The starting design was a nanobody of 121 residues that lay against 5-hydroxyisourate hydrolase from core chlorophytes, a group of green algae. It met the enzyme with its third complementarity-determining loop, CDR3, and the neighboring framework. All structures and binding effects described here came from computer prediction, with no laboratory measurement behind them.

The target, possibly one domain of the enzyme: MFGGAGEPGPPPAPAAAARADAPPLRSPITTHVLDTCLGRPAPGVGVTLARLAPGSAAAWELVAAGATNRDGRIPDLLPPADWVQPGHYRITFDVAEYQARCAAEQPAFFGPAASGGPARRFYPSVSVEFEIQPQQAREHFHVPLTWNPFGYSTYRGS

The starting nanobody: QVQLVESGGRLVQTGGSLRLSCAASGDTSGIIGMGWFRQAPGKEREFVAAIDWDDGETYYADSVAGRFTISRDNAKNTVALQMNSLKPEDTAIYYCAALKKLRGRVYIAYWGQGTQVTVSS

Computed backbone of the complex, before any changes:
């Protein structure tokens, strides 16, 4: 909620007052899942955000978990902030559960999994690793996924 | 919620031994293992040891293998870390951690507040 609305009961002013041209605070790590098989945002995709425990090669701290909304997004993945903990992150998308649900909803389009079509599972999940350096702790990190049963891509967006 | 409480940290001389304990309380359902991490001043937190709740299999960082032993008492929801042949490099805050599985992957879901171990020359 941006300032400038009417009166009573607004949240307390942020400790650091935003300049008029500053963007509103949001989750410092965001994602968006597009289903390029069905040509739409992918709703209900389970998403887990983890950070590697410092000094470990394999111990992942659970940072957040959620599912994409009807627009394929999780706006509240992390609490709104202009700072994010630096570290080695992994975002994981439960695409297999999503795929199975879509196939059950549209069986004529997807066909049977045995036929090798879009109902056949290939990706059990998709994980994307990225690093946030200490000098980048005030940047925003958008890590989207475009996905279909046969391929995916990701990039750092904005 | 799970609460983890460490105890047993203190000052010891090089070559000495020390036993740390960690008790888990609250809703401990879903915990699949527990372990220890440590953080020396000015360094990142690092893995020390872990134990699997189901089969009792243990895992150790190379730096402590052969000197440290992790063990558990499932009746009390506790784990212990026996630390032998201590070196000044073992000086750190030692943190207990509890592991859970979510969507087929293992995560550290809870941390204790830490207990200080200091190894003097």
């Amino acid at each position: 909620m941006f300032g400038g609305a009417g009166e009573p009961g607004p949240p307390p002013a942020p400790a650091a007052a935003a300049r008029a041209d500053a963007p509103p605070l949001r989750s410092p790590i965001t994602t968006h899942v597009l289903d390029t098989c069905l040509g739409r945002p992918a709703p209900g995709v389970g998403v887990t955000l983890a950070r590697l425990a410092p000094g470990s090669a394999a111990a992942w701290e659970l940072v957040a978990a959620g599912a994409t909304n009807r627009d394929g997004r999780i706006p509240d993945l992390l609490p709104p902030a202009d700072w994010v903990q630096p570290g080695h992150y992994r975002i994981t998308f439960d695409v297999a559960e999503y795929q199975a649900r879509c196939a059950a909803e549209q069986p004529a389009f997807f066909g049977p999994a045995a036929s090798g079509g879009p109902a056949r599972r290939f990706y059990p999940s998709v994980s994307v690793e990225f690093e946030i350096q200490p000098q980048q702790a005030r940047e925003h990190f958008h890590v989207p996924l475009t996905w279909n049963p046969f391929g995916y891509s990701t990039y750092r967006g904005s | 919620q799970v609460q983890l409480v460490e105890s047993g940290g203190r000052l010891v001389q090089t070559g000495g031994s020390l036993r740390l304990s960690c008790a888990a309380s609250g809703d401990t359902s879903g915990i699949i293992g527990m372990g220890w991490f440590r953080q020396a001043p000015g360094k990142e937190r690092e893995f020390v040891a872990a134990i699997d709740w189901d089969d009792g299999e243990t895992y150790y960082a190379d730096s402590v293998a052969g000197r440290f032993t992790i063990s558990r008492d499932n009746a009390k929801n506790t784990v212990a870390l026996q630390m032998n042949s201590l070196k000044p490099e073992d000086t750190a805050i030692y943190y207990c951690a509890a592991l859970k599985k979510l969507r087929g992957r293992v995560y550290i879901a809870y941390w204790g507040q830490g207990t200080q171990v200091t190894v003097s020359s």

Residues are numbered sequentially along each chain, without an antibody numbering scheme. In CDR3, Ile108 formed backbone-to-backbone hydrogen bonds with the target's Trp60 and Leu62, much as adjacent strands pair in a sheet. Nearby, the nanobody's Tyr107 covered target residues Thr48, Ala50 and Leu62, while Leu102, Arg103 and Arg105 extended the loop's footprint. From the framework, Phe37 touched the target's Ala59, Arg45 bonded through its backbone to the target's Gly55, and Trp111 hydrogen-bonded to the target's Glu61.

Each candidate was made by mutating the template, meaning the best design so far, and was judged against it. All mutations were in the nanobody's CDR3.

The first candidate combined Gly104Leu with Ile108Pro. Gly104 had no steady contact, whereas Ile108 rested on the target's Ala59 in addition to its backbone pairing. Predicted binding was much weaker, and no reliable pose emerged. Proline lacks an amide hydrogen and restricts the backbone, so it probably disrupted the pairing, although the loop may also have needed the flexibility of glycine.

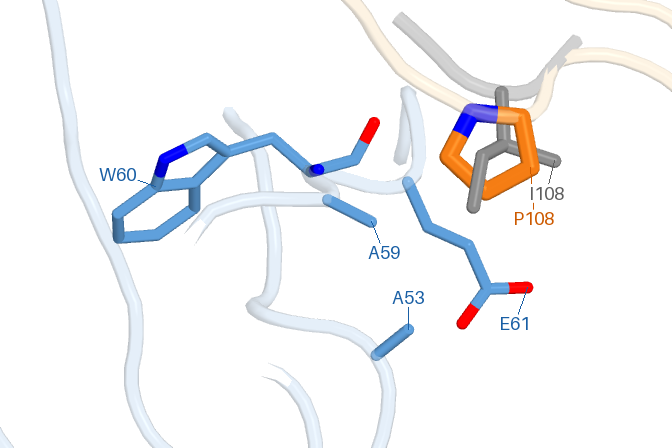
Ile108Pro is laid onto the template's pose, with the old side chain in gray, the new one in orange and target residues Ala53, Ala59, Trp60 and Glu61 in blue. These views use one predicted model apiece and draw its polar contacts as dashes; the text follows the consensus of the predictions, so the two can differ.

Val106Ser and Ile108Ala came next, replacing a valine with no regular partner and the isoleucine beside the target's Ala59. The pair greatly weakened predicted binding and left the nanobody's placement uncertain. Alanine can still make backbone hydrogen bonds, so the loss may have reflected reduced packing or the departure of two β-branched residues, which favor an extended chain.

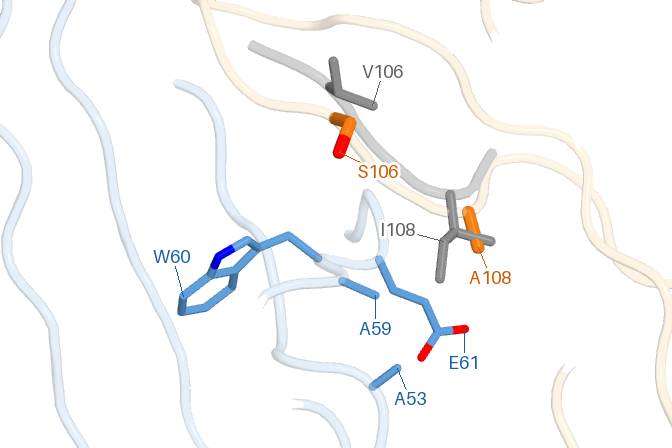
Ile108Ala and Val106Ser are overlaid on the template's pose near target residues Ala59 and Trp60.

Another candidate carried Arg103His and Arg105Lys. Arg103 had lain against the target's Gly46. Arg105 had touched the target's Thr92 and hydrogen-bonded to its Ser125, but sat close to the like charge of its Arg90. Predicted binding was weaker. His103 reached the target's Gly46 and Asp94, while Lys105 kept only the Thr92 contact. Both a hydrogen bond and a likely repulsion had gone, so the contacts offered no clear explanation.

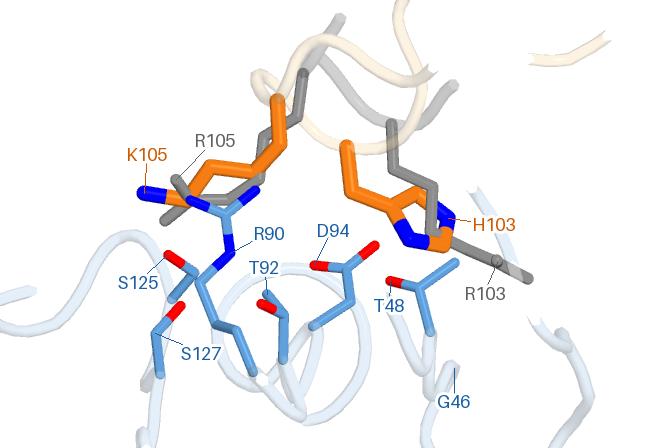
Arg103His and Arg105Lys are shown with target residues Gly46, Arg90, Thr92, Asp94 and Ser125.

Leu102Ile and Tyr107Gly altered two residues that shared the target's Leu62, with the tyrosine also covering Thr48 and Ala50. The result was far weaker predicted binding, without a dependable pose. Removing the whole aromatic ring, which would uncover a largely nonpolar patch, seemed a likelier cause than exchanging leucine for its isomer.

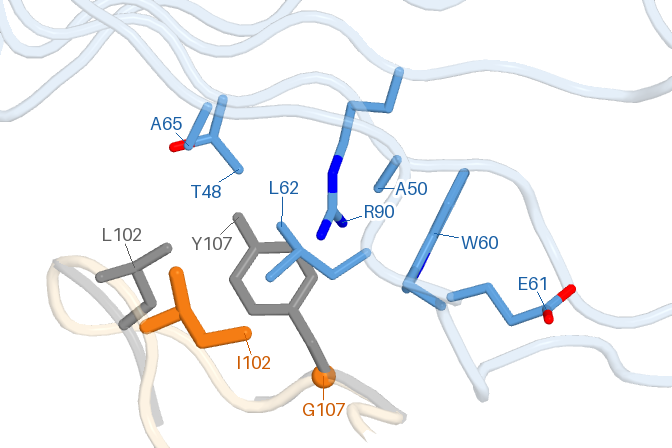
Tyr107Gly and Leu102Ile are superimposed on the template's pose beside target residues Thr48, Ala50 and Leu62.

Leu102Ile was then paired with Arg103Tyr, at positions touching the target's Leu62 and Gly46, respectively. Predicted binding was stronger, and this candidate became the template. Ile102 retained the Leu62 contact. Tyr103 spread across the target's Gly46, Val47 and Asp94 and hydrogen-bonded to the backbone of its Gly66. A flat ring can lie close to a strand where glycine leaves room, which may have helped, though the two mutations were not separated. Evidently isoleucine was tolerated at 102, pointing to Tyr107Gly as the cause of the preceding loss.

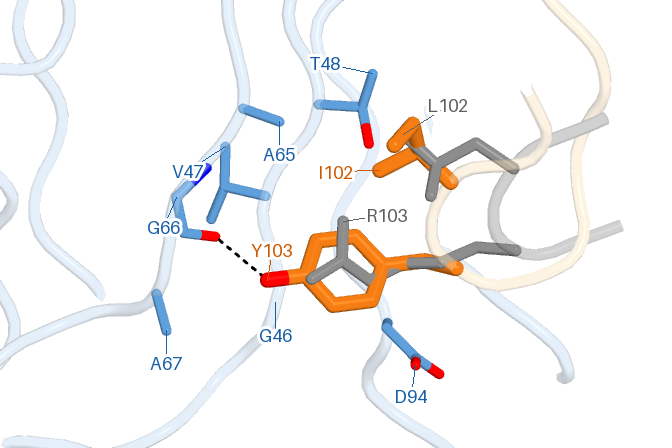
Arg103Tyr and Leu102Ile appear with target residues Gly46, Val47, Gly66 and Asp94.

On this template, Tyr103Gly and Tyr107Glu replaced the ring over the target's Gly46 and the ring over its Thr48, Ala50 and Leu62. Predicted binding became much weaker, and the complex could not be modelled with confidence. Glycine offered no side chain for packing, and glutamate presumably paid a price for bringing charge onto a nonpolar surface.

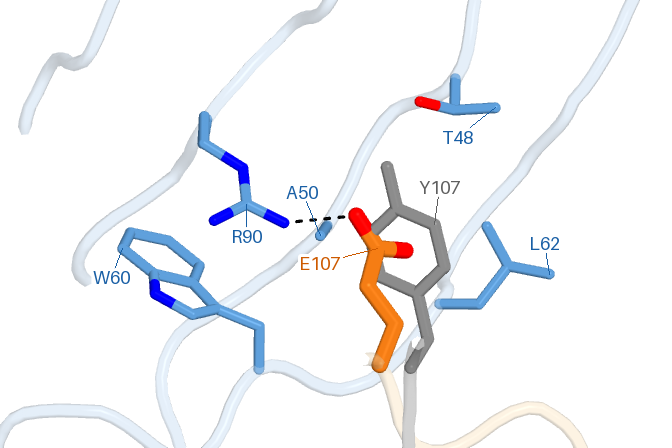
Tyr107Glu is shown with target residues Thr48, Ala50 and Leu62.

Tyr103Val with Ile108Glu changed the tyrosine that bonded to the target's Gly66 and the isoleucine that rested on its Ala59. This candidate was predicted to bind far more weakly and had no convincing pose. Valine was probably too short to span the tyrosine's site, while a carboxylate was a poor match for the methyl group of Ala59. Either could have been responsible.

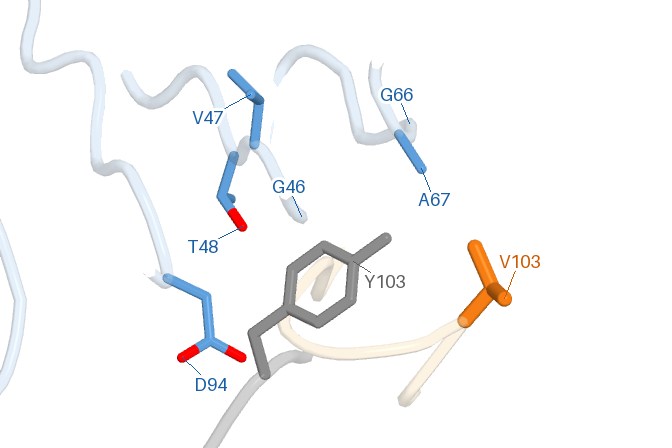
Tyr103Val is laid onto the template's pose near target residues Gly46, Val47, Gly66 and Asp94.

Tyr103Ile and Tyr107Gly exchanged the tyrosines at the target's Gly46 and Leu62 patches. A large weakening of predicted binding followed, with no trustworthy placement. Glycine at 107 had already accompanied such a loss, so little could be learned about isoleucine at 103.

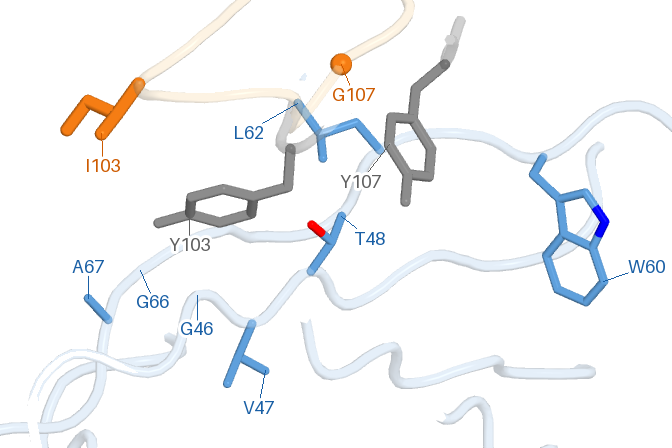
Tyr107Gly and Tyr103Ile are overlaid on the template's pose with target residues Gly46, Val47, Thr48 and Leu62.

Ile102Val and Tyr107Glu both affected side chains in contact with the target's Leu62. Predicted binding was much weaker, and the binding mode was unresolved. Valine removed only one carbon, so the change from ring to carboxylate was the more plausible cause. The target's nearby Arg90 apparently did not compensate by attracting the acid.

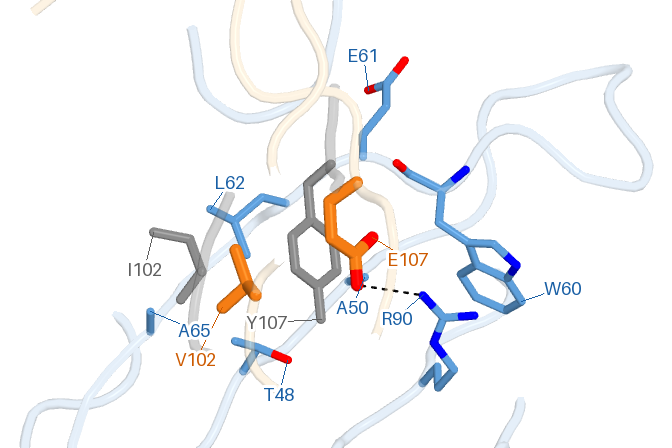
Tyr107Glu and Ile102Val are drawn with target residues Thr48, Ala50, Leu62 and Arg90.

The next candidate joined Tyr107Asp to Tyr110Gly. Tyr107 covered the target's Thr48, Ala50 and Leu62, while Tyr110 had no lasting contact. Again predicted binding was far weaker and no credible pose was found. Aspartate, being short and charged, probably suited the patch no better than glutamate, and glycine may also have loosened the base of the loop.

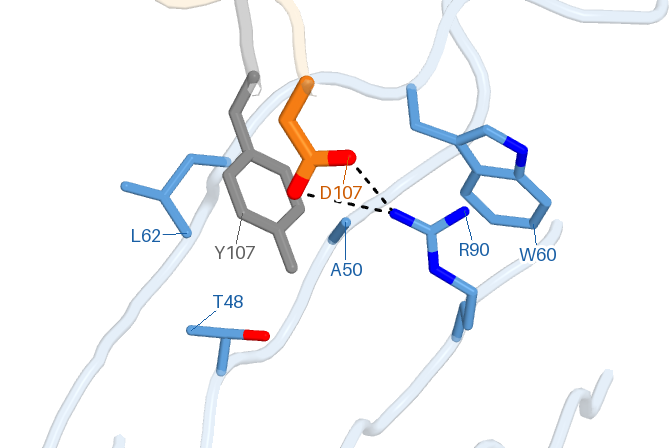
Tyr107Asp is shown beside target residues Thr48, Ala50 and Leu62.

Tyr103Trp and Tyr110Glu replaced the ring on the target's Gly46, Val47 and Asp94, along with the tyrosine that had no steady partner. Predicted binding was essentially unchanged, so the template stayed. Trp103 kept that packing and added the target's Thr48, but lacked the hydrogen bond to Gly66. Glu110 found no regular partner, and the nanobody's Trp111 gained contact with the target's Ala53. Extra packing may have offset the lost bond, and position 110 appeared not to require a ring.

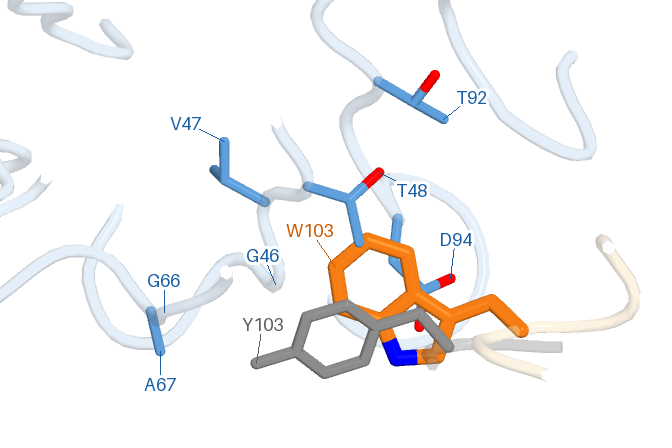
Tyr103Trp appears with target residues Gly46, Val47, Thr48, Gly66 and Asp94.

Tyr103Asp and Tyr107Leu changed the residues lying against the target's Asp94 and Leu62, respectively. They gave much weaker predicted binding and no well-defined complex. Aspartate would have faced a like charge in Asp94. Leucine preserved nonpolar character at 107 but may have lacked the breadth of a ring.

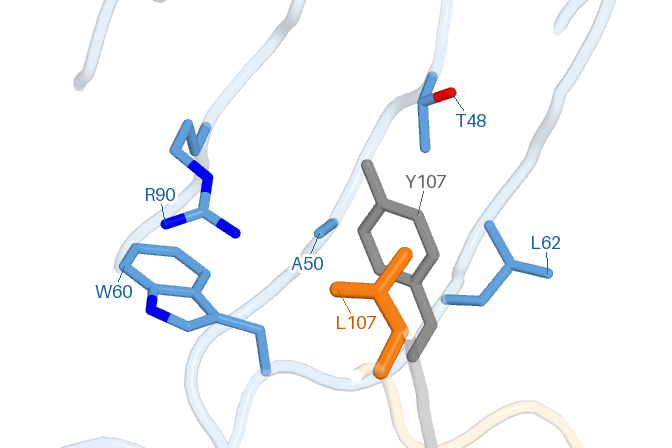
Tyr107Leu is drawn with target residues Thr48, Ala50 and Leu62.

Tyr103Arg restored the original residue in place of the ring on the target's Gly46, Val47 and Asp94, and Ile108Tyr enlarged the side chain on its Ala59. Predicted binding was much stronger, making this the new template. Arg103 gave up the tyrosine's other contacts but formed a salt bridge with Asp94. Tyr108 kept both the Ala59 contact and the backbone pairing.

The pose also shifted. The nanobody's Phe37 reached the target's Ala53, and its Glu44 left the target's Gly55 to touch Pro54 and form a salt bridge with Arg51. Since Arg103 had been present at the start without its salt bridge, the larger residue at 108 may have reseated the nanobody so that these charges could pair. That mutation was not tested alone, however.

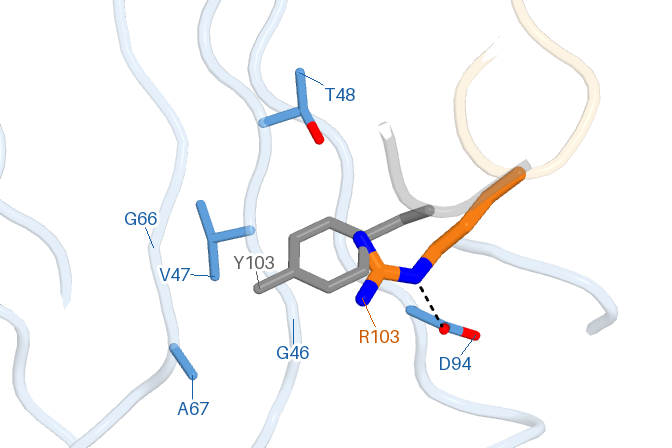
Tyr103Arg is shown with target residues Gly46, Val47, Gly66 and Asp94.

Tyr107Ile and Tyr108Met then replaced the adjacent rings that packed on the target's Leu62 patch and Ala59. Predicted binding was weaker by a wide margin, and no pose could be trusted. Both new side chains were hydrophobic, which suggested that this stretch also depended on size and shape.

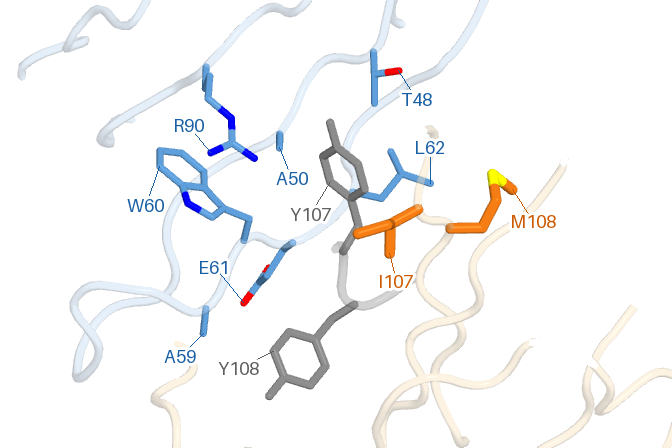
Tyr107Ile and Tyr108Met are superimposed on the template's pose near target residues Thr48, Ala50, Ala59 and Leu62.

Arg105Gly was combined with Val106Arg. In the template, Arg105 touched the target's Thr92 and hydrogen-bonded to Ser125 and Ser127, still close to the positive Arg90, while Val106 only grazed the target's Trp60. Stronger predicted binding resulted, and both mutations were kept. Gly105 made no steady contact, and Arg106 merely brushed Trp60 and Arg90. Elsewhere, the nanobody's Phe37 gained contact with the target's Ala59, and its Arg103 with Gly46. Glycine may have let the loop settle more comfortably, a freedom that lysine would not have given. Charge relief was a less certain explanation, because the new arginine also lay near Arg90.

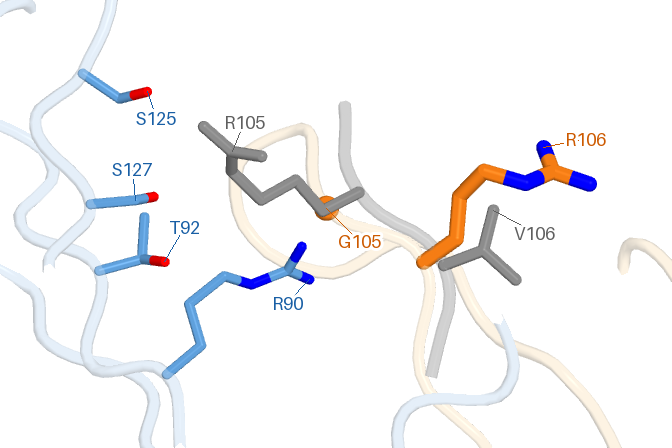
Arg105Gly and Val106Arg appear with target residues Arg90, Thr92, Ser125 and Ser127.

This candidate was the best overall. It differed from the start by Leu102Ile, Arg105Gly, Val106Arg and Ile108Tyr, and had much stronger predicted binding with a confidently modelled interface.

Its sequence: QVQLVESGGRLVQTGGSLRLSCAASGDTSGIIGMGWFRQAPGKEREFVAAIDWDDGETYYADSVAGRFTISRDNAKNTVALQMNSLKPEDTAIYYCAALKKIRGGRYYAYWGQGTQVTVSS

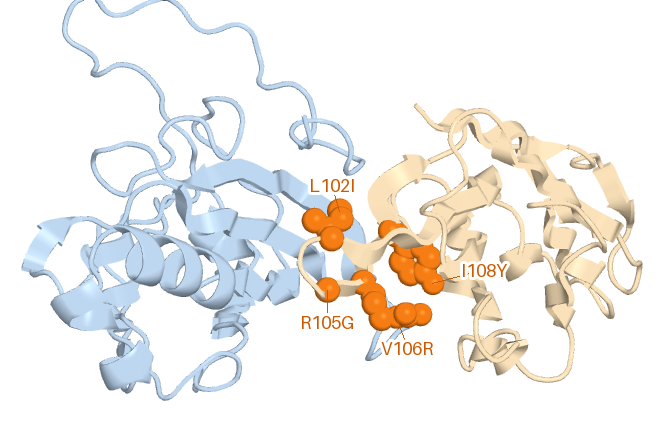
The whole final complex is shown with the target in pale blue, the nanobody in pale orange and the side chains that differ from the start as orange spheres.

Taken together, the predictions favored a CDR3 whose backbone at 108 paired with the target's Trp60 and Leu62, with tyrosine there resting on Ala59. Next to it, they favored Tyr107, which covered the target's Thr48, Ala50 and Leu62 and, in the best design, hydrogen-bonded to Thr48. Nonpolar Ile102 and Ala109 completed the packing around Leu62. Position 103 accepted a large side chain, either an aromatic ring over the target's Gly46 or, in the best design, an arginine paired with Asp94. Positions 105 and 110 needed no direct contact.

The favored pose also drew on the unmutated framework. The nanobody's Glu44 and Arg45 formed salt bridges with the target's Arg51 and Glu61, respectively, while its Phe37 and Phe47 packed against the target loop from Ala53 to Ala59 and its Trp111 against Glu61. The predictions argued against replacing Tyr107, against proline, alanine, glutamate or methionine at 108, and against small, β-branched or acidic residues at 103. Because these mutations all came in pairs, the warning was firmest for Tyr107, whose every replacement accompanied much weaker predicted binding.